Reshaping a nanobody against an Enterococcus faecalis glycosyltransferase

The surface covered by this nanobody consisted of a strand, the helices beside it and a short loop on a glycosyltransferase from Enterococcus faecalis. It offered exposed backbone for hydrogen bonding, along with hydrophobic side chains bordered by polar and charged ones.

The target sequence, possibly a single domain of the enzyme: MLRNFSVIIICKNEERVIKRCIESIQKNLKKNDEIIVVDTGSTDNTIKIISSIENVKLFNYEWKDDFADARNFGISKAKKDWIFLLIPMR

The starting nanobody, 121 residues long: QVQLQESGGGLVQPGGSLRLSCAASGRSFRGYFMSWFRQAPGKEREFVATAVPYGGTAFYADSVQGRFTVSRDNAKNTVYLQMNSLKPEDTAVYYCAISQELPFEDPPDYWGQGTQVTVSS

The predicted pose of the binder on its target:
């Protein structure tokens, strides 16, 4: 049985890079893999850009100065066998 | 316990305007997407508009773009829909909905009871 992946991306105010980040990930994913983006409070065009990308689930989760808290929220939404956590700021 | 209460529906002539409100109670929804959906008789419930949590970005169905404006007041836990230039085809029950997910892939988590909007001469 092939394993399916959930890729979790946590972001805030990344309008300049988020599209390229997600599209780069999508090149390496299979049909049944999923991408979950957790936006922690963007006020720029980040959400608008993410909304234009097919097959991406977008959640908002209020930033509480705790990366592990946001990570755990994202993990709770993951529905596939294996979970990868990514941050677009690199 | 969460409750969503829509108000502002009614009968209006074509070309008229209505403003819908939806007050949420039971918890804060500051960081949530707040949306409007509608269901006309004999049709499936359809997306109308979404207000994002912060920054003022909004999304609209093509059929209402330019005529409807969604807005929110986080301090009042309330979302609004200003409906201008109403047409008979806008006749529907309008539902308030709230979700942590942008509601394009999966349905919203919370729903109101609906308010009737009727556009007729």
């Amino acid at each position: 049985m092939l394993r399916n992946f959930s890729v979790i991306i946590i972001c805030k105010n990344e309008e300049r890079v988020i599209k390229r980040c997600i599209e780069s990930i999508q090149k390496n994913l299979k049909k049944n893999d999923e991408i979950i983006v957790v936006d922690t409070g963007s006020t720029d065009n980040t959400i608008k850009i993410i909304s234009s990308i097919e097959n991406v689930k977008l959640f908002n989760y209020e930033w509480k100065d705790d990366f592990a808290d946001a990570r755990n929220f994202g993990i709770s939404k993951a529905k596939k066998d294996w979970i990868f956590l990514l941050i677009p700021m690199r | 316990q969460v409750q969503l209460q829509e108000s502002g529906g009614g009968l209006v002539q074509p070309g008229g305007s209505l403003r819908l409100s939806c007050a949420a109670s039971g918890r804060s929804f500051r960081g949530y997407f707040m949306s409007w959906f509608r269901q006309a008789p004999g049709k499936e419930r359809e997306f109308v508009a979404t207000a994002v949590p912060y920054g003022g970005t909004a999304f609209y169905a093509d059929s209402v773009q330019g005529r409807f404006t969604v807005s929110r007041d986080n301090a009042k836990n309330t979302v609004y829909l200003q409906m201008n230039s109403l047409k008979p085809e806008d006749t529907a029950v309008y539902y308030c909905a709230i979700s942590q997910e942008l509601p394009f892939e999966d349905p919203p988590d919370y729903w109101g009871q609906g308010t009737q909007v009727t556009v007729s001469s």

Every structure here was modelled, and every statement about binding is a prediction drawn from those models, not a measurement. Residues are numbered sequentially along each chain, not by an antibody scheme. Each design applied one or more swaps to the baseline, meaning the best design so far, and was compared with it.

The first design was F33->M/G55->L/E101->R, with a swap in each of the binding loops CDR1, CDR2 and CDR3. Binder F33 had rested against target L58 and N60, G55 had grazed target T43, and E101 had leaned on target F59. The result was expected to be a much weaker binder. It could not be placed reliably on the target, so its new contacts were unknown. Losing a ring, crowding a glycine site and reversing a charge were all plausible causes.

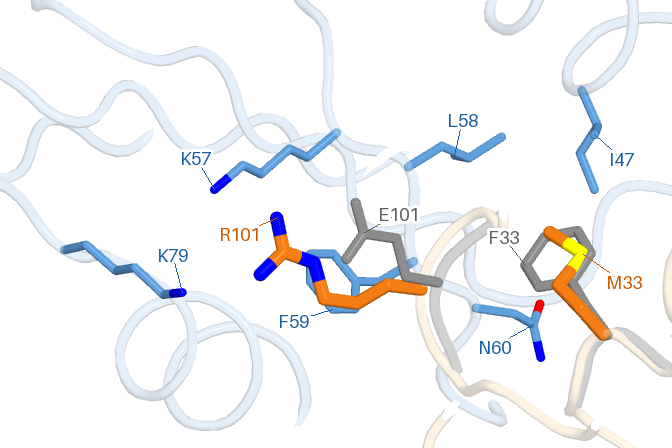
E101->R and F33->M overlaid on the baseline pose, with old side chains in gray, new ones in orange and target residues, including L58, F59 and N60, in blue. Dashes in these pictures mark polar contacts in a single prediction; the text goes by what most predictions agree on, which may be fewer bonds.

In G31->V/F33->Y/T57->V, the swap at F33 was joined by one at binder G31, whose backbone had hydrogen-bonded to target N60, and one at binder T57, which had brushed target D44 and K48. Much weaker binding was predicted, with no dependable pose. Valine tolerates fewer backbone shapes than glycine, and tyrosine adds a hydroxyl that needs room, so either might have disturbed the fit of CDR1.

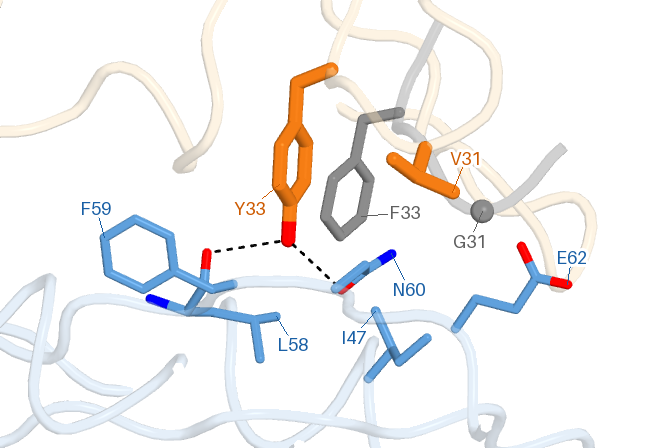
F33->Y and G31->V beside target I47, L58, F59, N60 and E62.

T57->W/E105->F/D106->F placed aromatic rings at three polar positions. Binder T57 had lain at the fringe of the site, E105 in CDR3 had skimmed target N55 and V56, and D106 had formed a salt bridge with target K57. This design was expected to bind far more weakly. Its position on the target was uncertain, though so much added bulk may have been hard to fit at the rim.

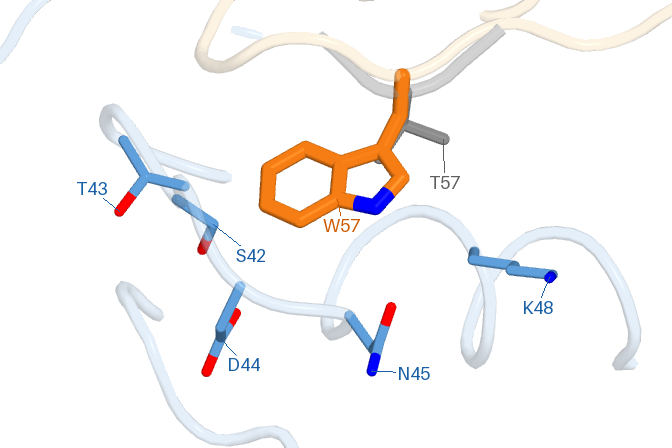
T57->W overlaid on the baseline pose, near target T43, D44, N45 and K48.

P108->L changed a CDR3 proline that had made no lasting contact with the target. The design was expected to be neither a stronger nor a weaker binder, and it was not kept. The leucine also stayed clear of the target, but other contacts shifted. Binder G31 and Q100 lost their backbone hydrogen bonds to target N60. Binder Y54 left target G41 to pack against N60 and form a backbone hydrogen bond with it, and binder F33 reached target F59. These gains and losses may have cancelled out.

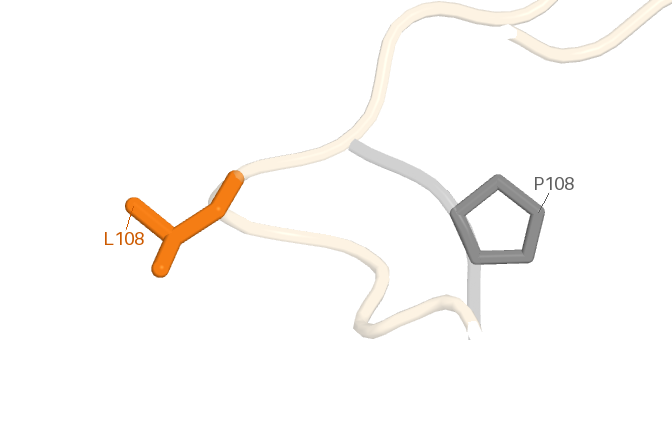
P108->L, with the old binder overlaid on the new pose and no target residue close enough to draw.

S28->T added a methyl group to a CDR1 residue with no steady partner on the target. Predicted binding was essentially unchanged, and the baseline stood. Threonine found no partner either, as suits a conservative swap away from the interface.

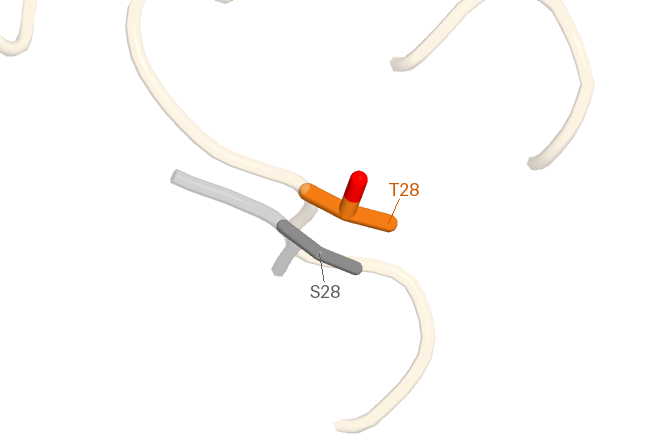
S28->T, with no target residue within drawing range.

F33->N/Y54->I/F59->W altered three of the binder's aromatic residues. F33 had covered target L58 and N60, while in CDR2, Y54 had lain against target G41 and F59 against the target helix at I47, K48 and S51. A far weaker binder was expected. No trustworthy structure emerged, but removing two rings and enlarging another could have spoiled the match in shape.

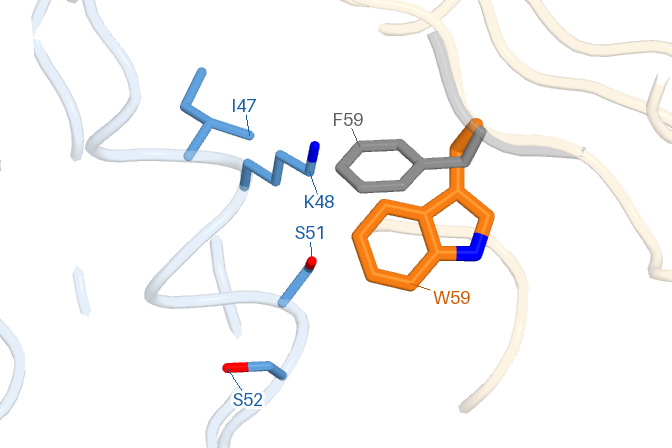
Binder F59->W overlaid on the baseline pose, facing target I47, K48, S51 and S52.

Next came Y54->E/F59->Y/E101->S, at binder positions that had touched target G41, the target helix and target F59, respectively. This too was expected to be a much weaker binder, and its pose was unresolved. Each swap could have cost some packing, but the modest change to tyrosine could not be judged apart from its companions.

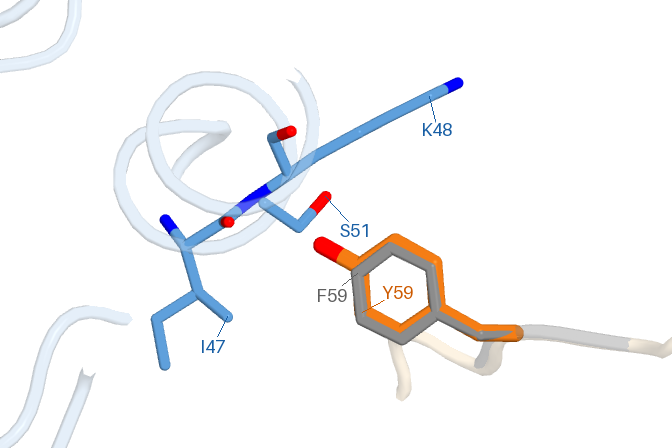
Binder F59->Y overlaid on the baseline pose, with target I47, K48 and S51.

G31->K/Y54->K/E101->K put a lysine in each binding loop, replacing residues that had met target N60, G41 and F59, respectively. The prediction was for much weaker binding, without a reliable pose. Because the site already carried lysines, including target K48, K57 and K77, charge repulsion was one possibility, alongside loss of the original contacts.

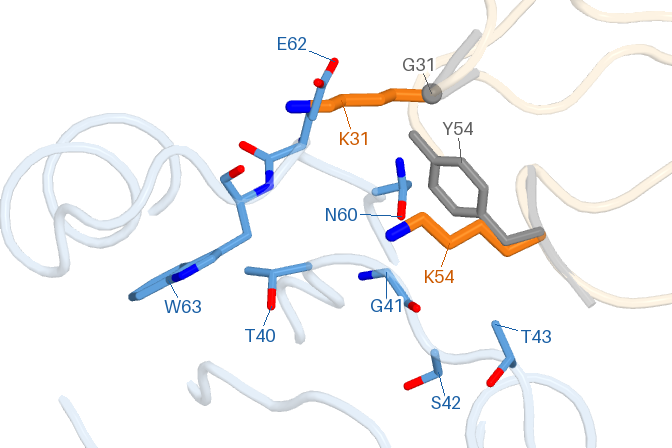
Y54->K and G31->K overlaid on the baseline pose, near target G41, N60, E62 and W63.

In P53->K/F104->Y/D106->E, binder P53 had sat against target N60, F104 had only grazed target S51, and D106 had paired with target K57. The design was expected to be a far weaker binder. There were no dependable contacts to explain this. Exchanging a compact, rigid proline for a long, charged lysine was the most drastic change chemically, but it was never tested alone.

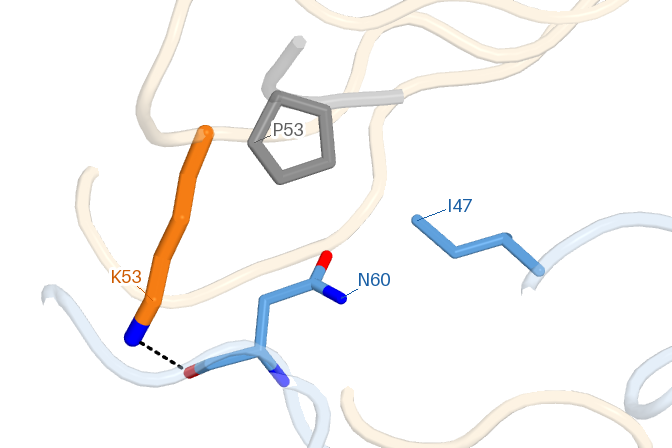
P53->K next to target I47 and N60.

S28->T/F29->I/P108->F involved only binder residues that had lacked steady contact with the target. It was expected to bind about as well as the baseline and was set aside. The new side chains stayed off the target too, while binder L102 lost its contact with target S51 and binder D106 its salt bridge to target K57. That suggested these particular contacts were dispensable.

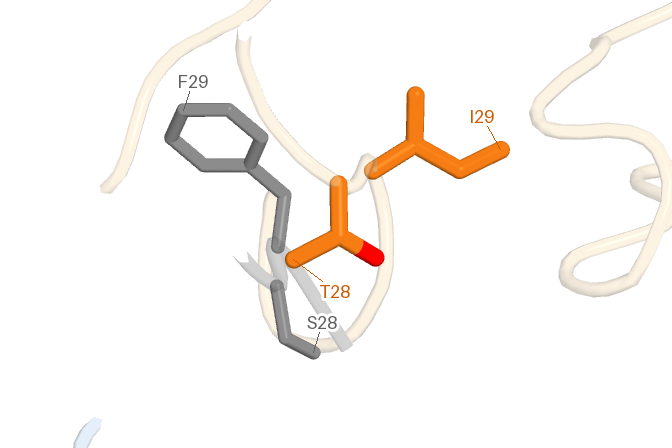
S28->T and F29->I, with no target residue near enough to show.

F29->I was then tried alone, at a CDR1 position where phenylalanine had not engaged the target. This design was expected to be a stronger binder, and it became the baseline. Isoleucine made no steady contact either, so the contacts did not explain the gain. The smaller, branched side chain may have changed how CDR1 settled, although no benefit had shown when it came with S28->T and P108->F.

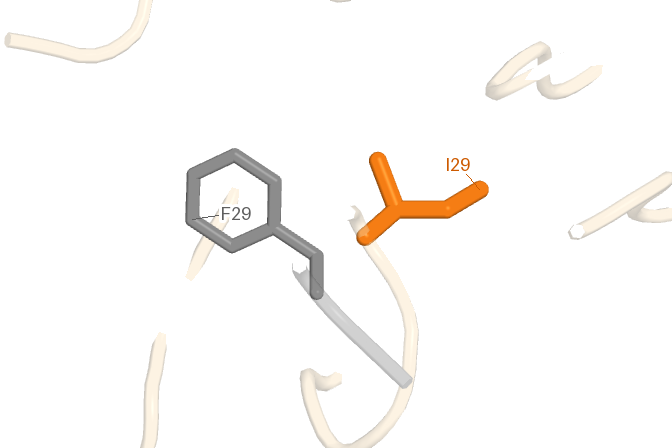
F29->I, with no target residue close enough to appear.

With I29 in place, S28->T/P107->N/P108->L replaced a serine in CDR1 and adjacent prolines in CDR3, none of which had held on to the target. A weaker binder was expected, so the baseline remained. The new residues made no lasting contacts, and packing was lost between binder Q100 and target F73, binder L102 and target S51, and binder E105 and target K57. All of these binder residues lay in CDR3, suggesting an indirect change in how that loop sat.

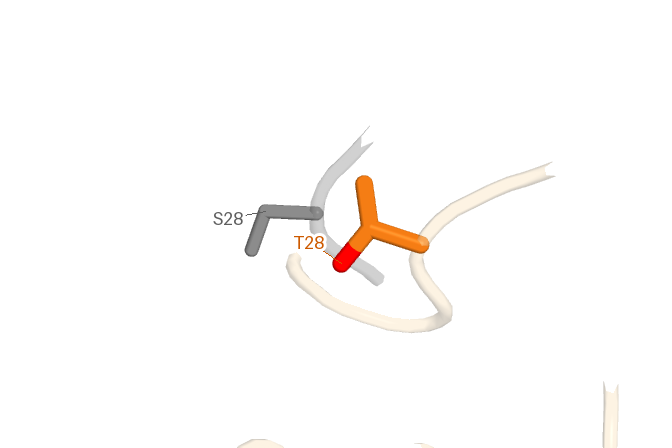
S28->T in close-up, without any target residue in range.

P103->S/P107->N/P108->L replaced three CDR3 prolines, again with no steady target contacts among them. It was expected to be a stronger binder, and all three swaps joined I29 in the new baseline. None of the new side chains engaged the target. Binder F33, however, gained contact with target I47, while binder E105 and D106 both let go of target K57.

A more flexible CDR3 may have allowed closer hydrophobic packing, worth more than an exposed salt bridge. The preceding design had shared two of these swaps, which made P103->S a candidate for the difference. That design had also carried S28->T, however, so the credit could not go to one swap.

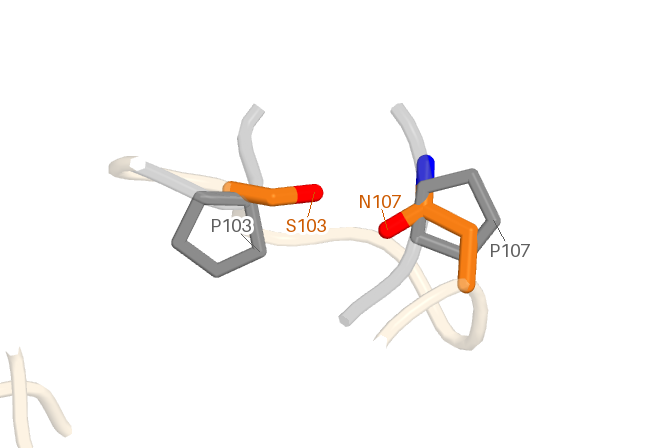
P103->S and P107->N, with no target residue near enough to draw.

Y54->D changed only the CDR2 tyrosine that had lain on target G41. Binding was expected to be much weaker than for the new baseline. The aspartate merely brushed target S42 and T43, and binder F33 and V52 both lost contact with target I47. Glycine leaves its backbone open to a broad, flat ring, which a short, charged side chain cannot mimic. Losing that support probably loosened the neighbouring packing as well.

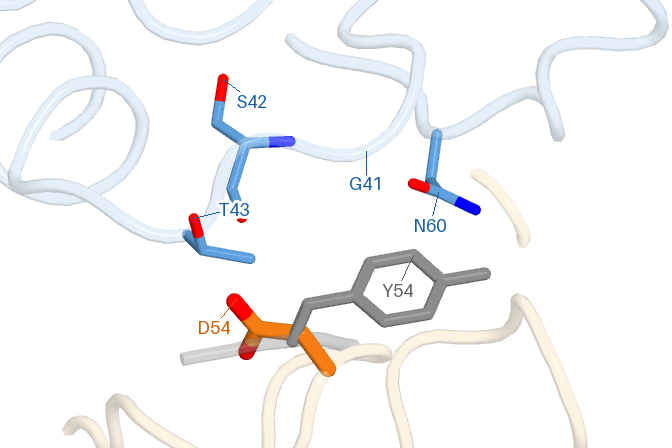
Y54->D among target G41, S42, T43 and N60.

F59->Q replaced the binder ring that had spanned target I47, K48 and S51. This single swap also gave what was expected to be a much weaker binder. Glutamine still packed against target K48 and hydrogen-bonded to S51, but it no longer reached I47. Elsewhere, binder R30 gained a salt bridge with target E62, and binder T57 a hydrogen bond to target N45. The added polar contacts apparently could not replace the ring's cover of the helix, perhaps because such bonds must compete with water.

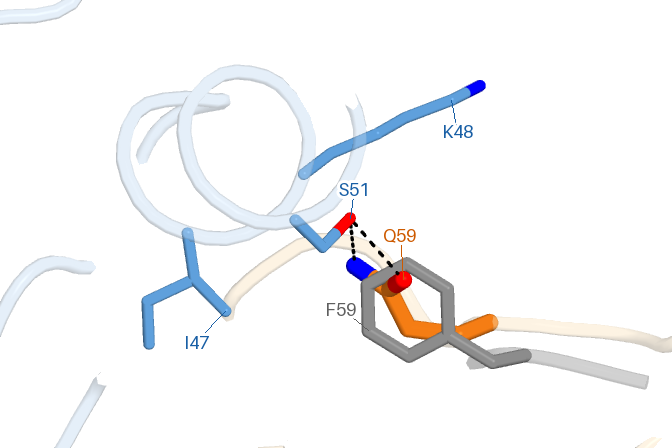
Binder F59->Q against target I47, K48 and S51.

In Y32->L/F33->M/G55->R, binder Y32 had made no steady target contact, F33 had by now bridged target I47, L58 and N60, and G55 had lightly touched target T43. The expectation was a far weaker binder, and no pose could be trusted. Flexible methionine may have been a poor substitute for the flat ring, though a large residue in place of G55 was just as plausible a cause.

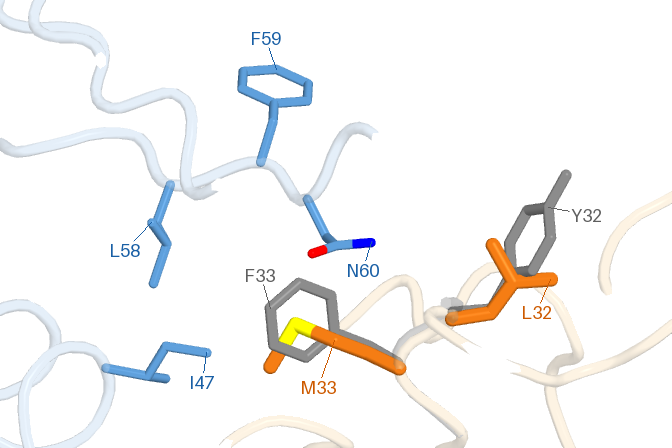
F33->M and Y32->L overlaid on the baseline pose, by target I47, L58, F59 and N60.

F33->M/Y54->H/Q100->Y combined the same swap at F33 with changes to binder Y54, which had rested on target G41, and binder Q100, which had paired backbones with target N60 and packed against target F73. It was expected to bind much more weakly and could not be positioned with confidence. Several supports of the interface may have been disturbed at once, leaving the share of each unknown.

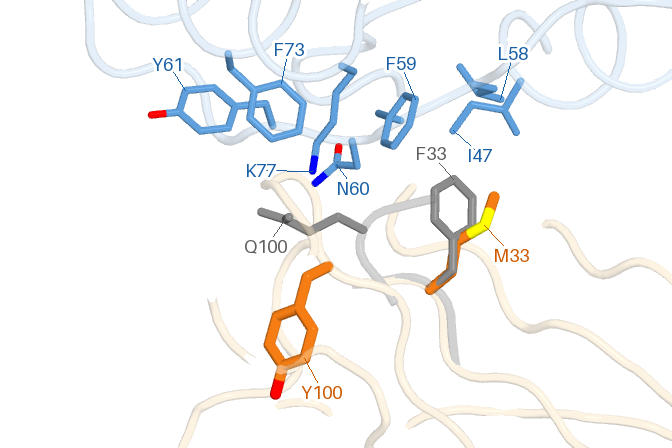
F33->M and Q100->Y overlaid on the baseline pose, with target residues including I47, L58, N60, F73 and K77.

The best design overall carried F29->I/P103->S/P107->N/P108->L. It was expected to be a much stronger binder than the starting nanobody, and its interface was modelled with confidence.

Its sequence: QVQLQESGGGLVQPGGSLRLSCAASGRSIRGYFMSWFRQAPGKEREFVATAVPYGGTAFYADSVQGRFTVSRDNAKNTVYLQMNSLKPEDTAVYYCAISQELSFEDNLDYWGQGTQVTVSS

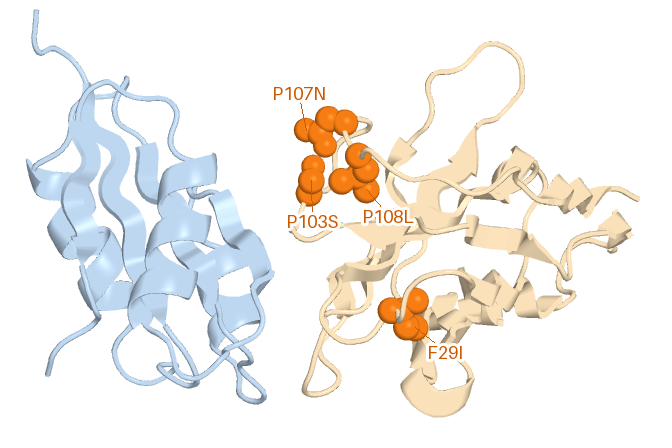
The whole final complex, with the target in pale blue, the binder in pale orange and the side chains that differ from the start as orange spheres.

For this target, the predictions favored keeping aromatic side chains at the interface. The clearest evidence, from single swaps, was for binder Y54 over target G41 and binder F59 across target I47, K48 and S51. Phenylalanine also appeared preferred at binder position 33, between target I47, L58 and N60, although it was only ever replaced alongside other residues. The compact V52 and P53 of the binder filled in against target I47 and N60.

Along the target strand, the favored design kept backbone hydrogen bonds from binder G31 and Q100 to target N60, and from binder L102 to target L58. Binder Q100, E101 and L102 also packed against the target, at F73, at F59, and at S51 and L58, respectively. The best side chains for this stretch were not established, and the salt bridge to target K57 appeared optional.

The predictions argued against trading the contact rings for charged or polar side chains, even where new hydrogen bonds resulted, and against changing several contact positions at once. They favored leaving those positions intact and adjusting the loop residues around them, with isoleucine at binder position 29 and serine, asparagine and leucine together at 103, 107 and 108. Because the predicted effect of such swaps depended on their companions, each combination needed judging as a whole.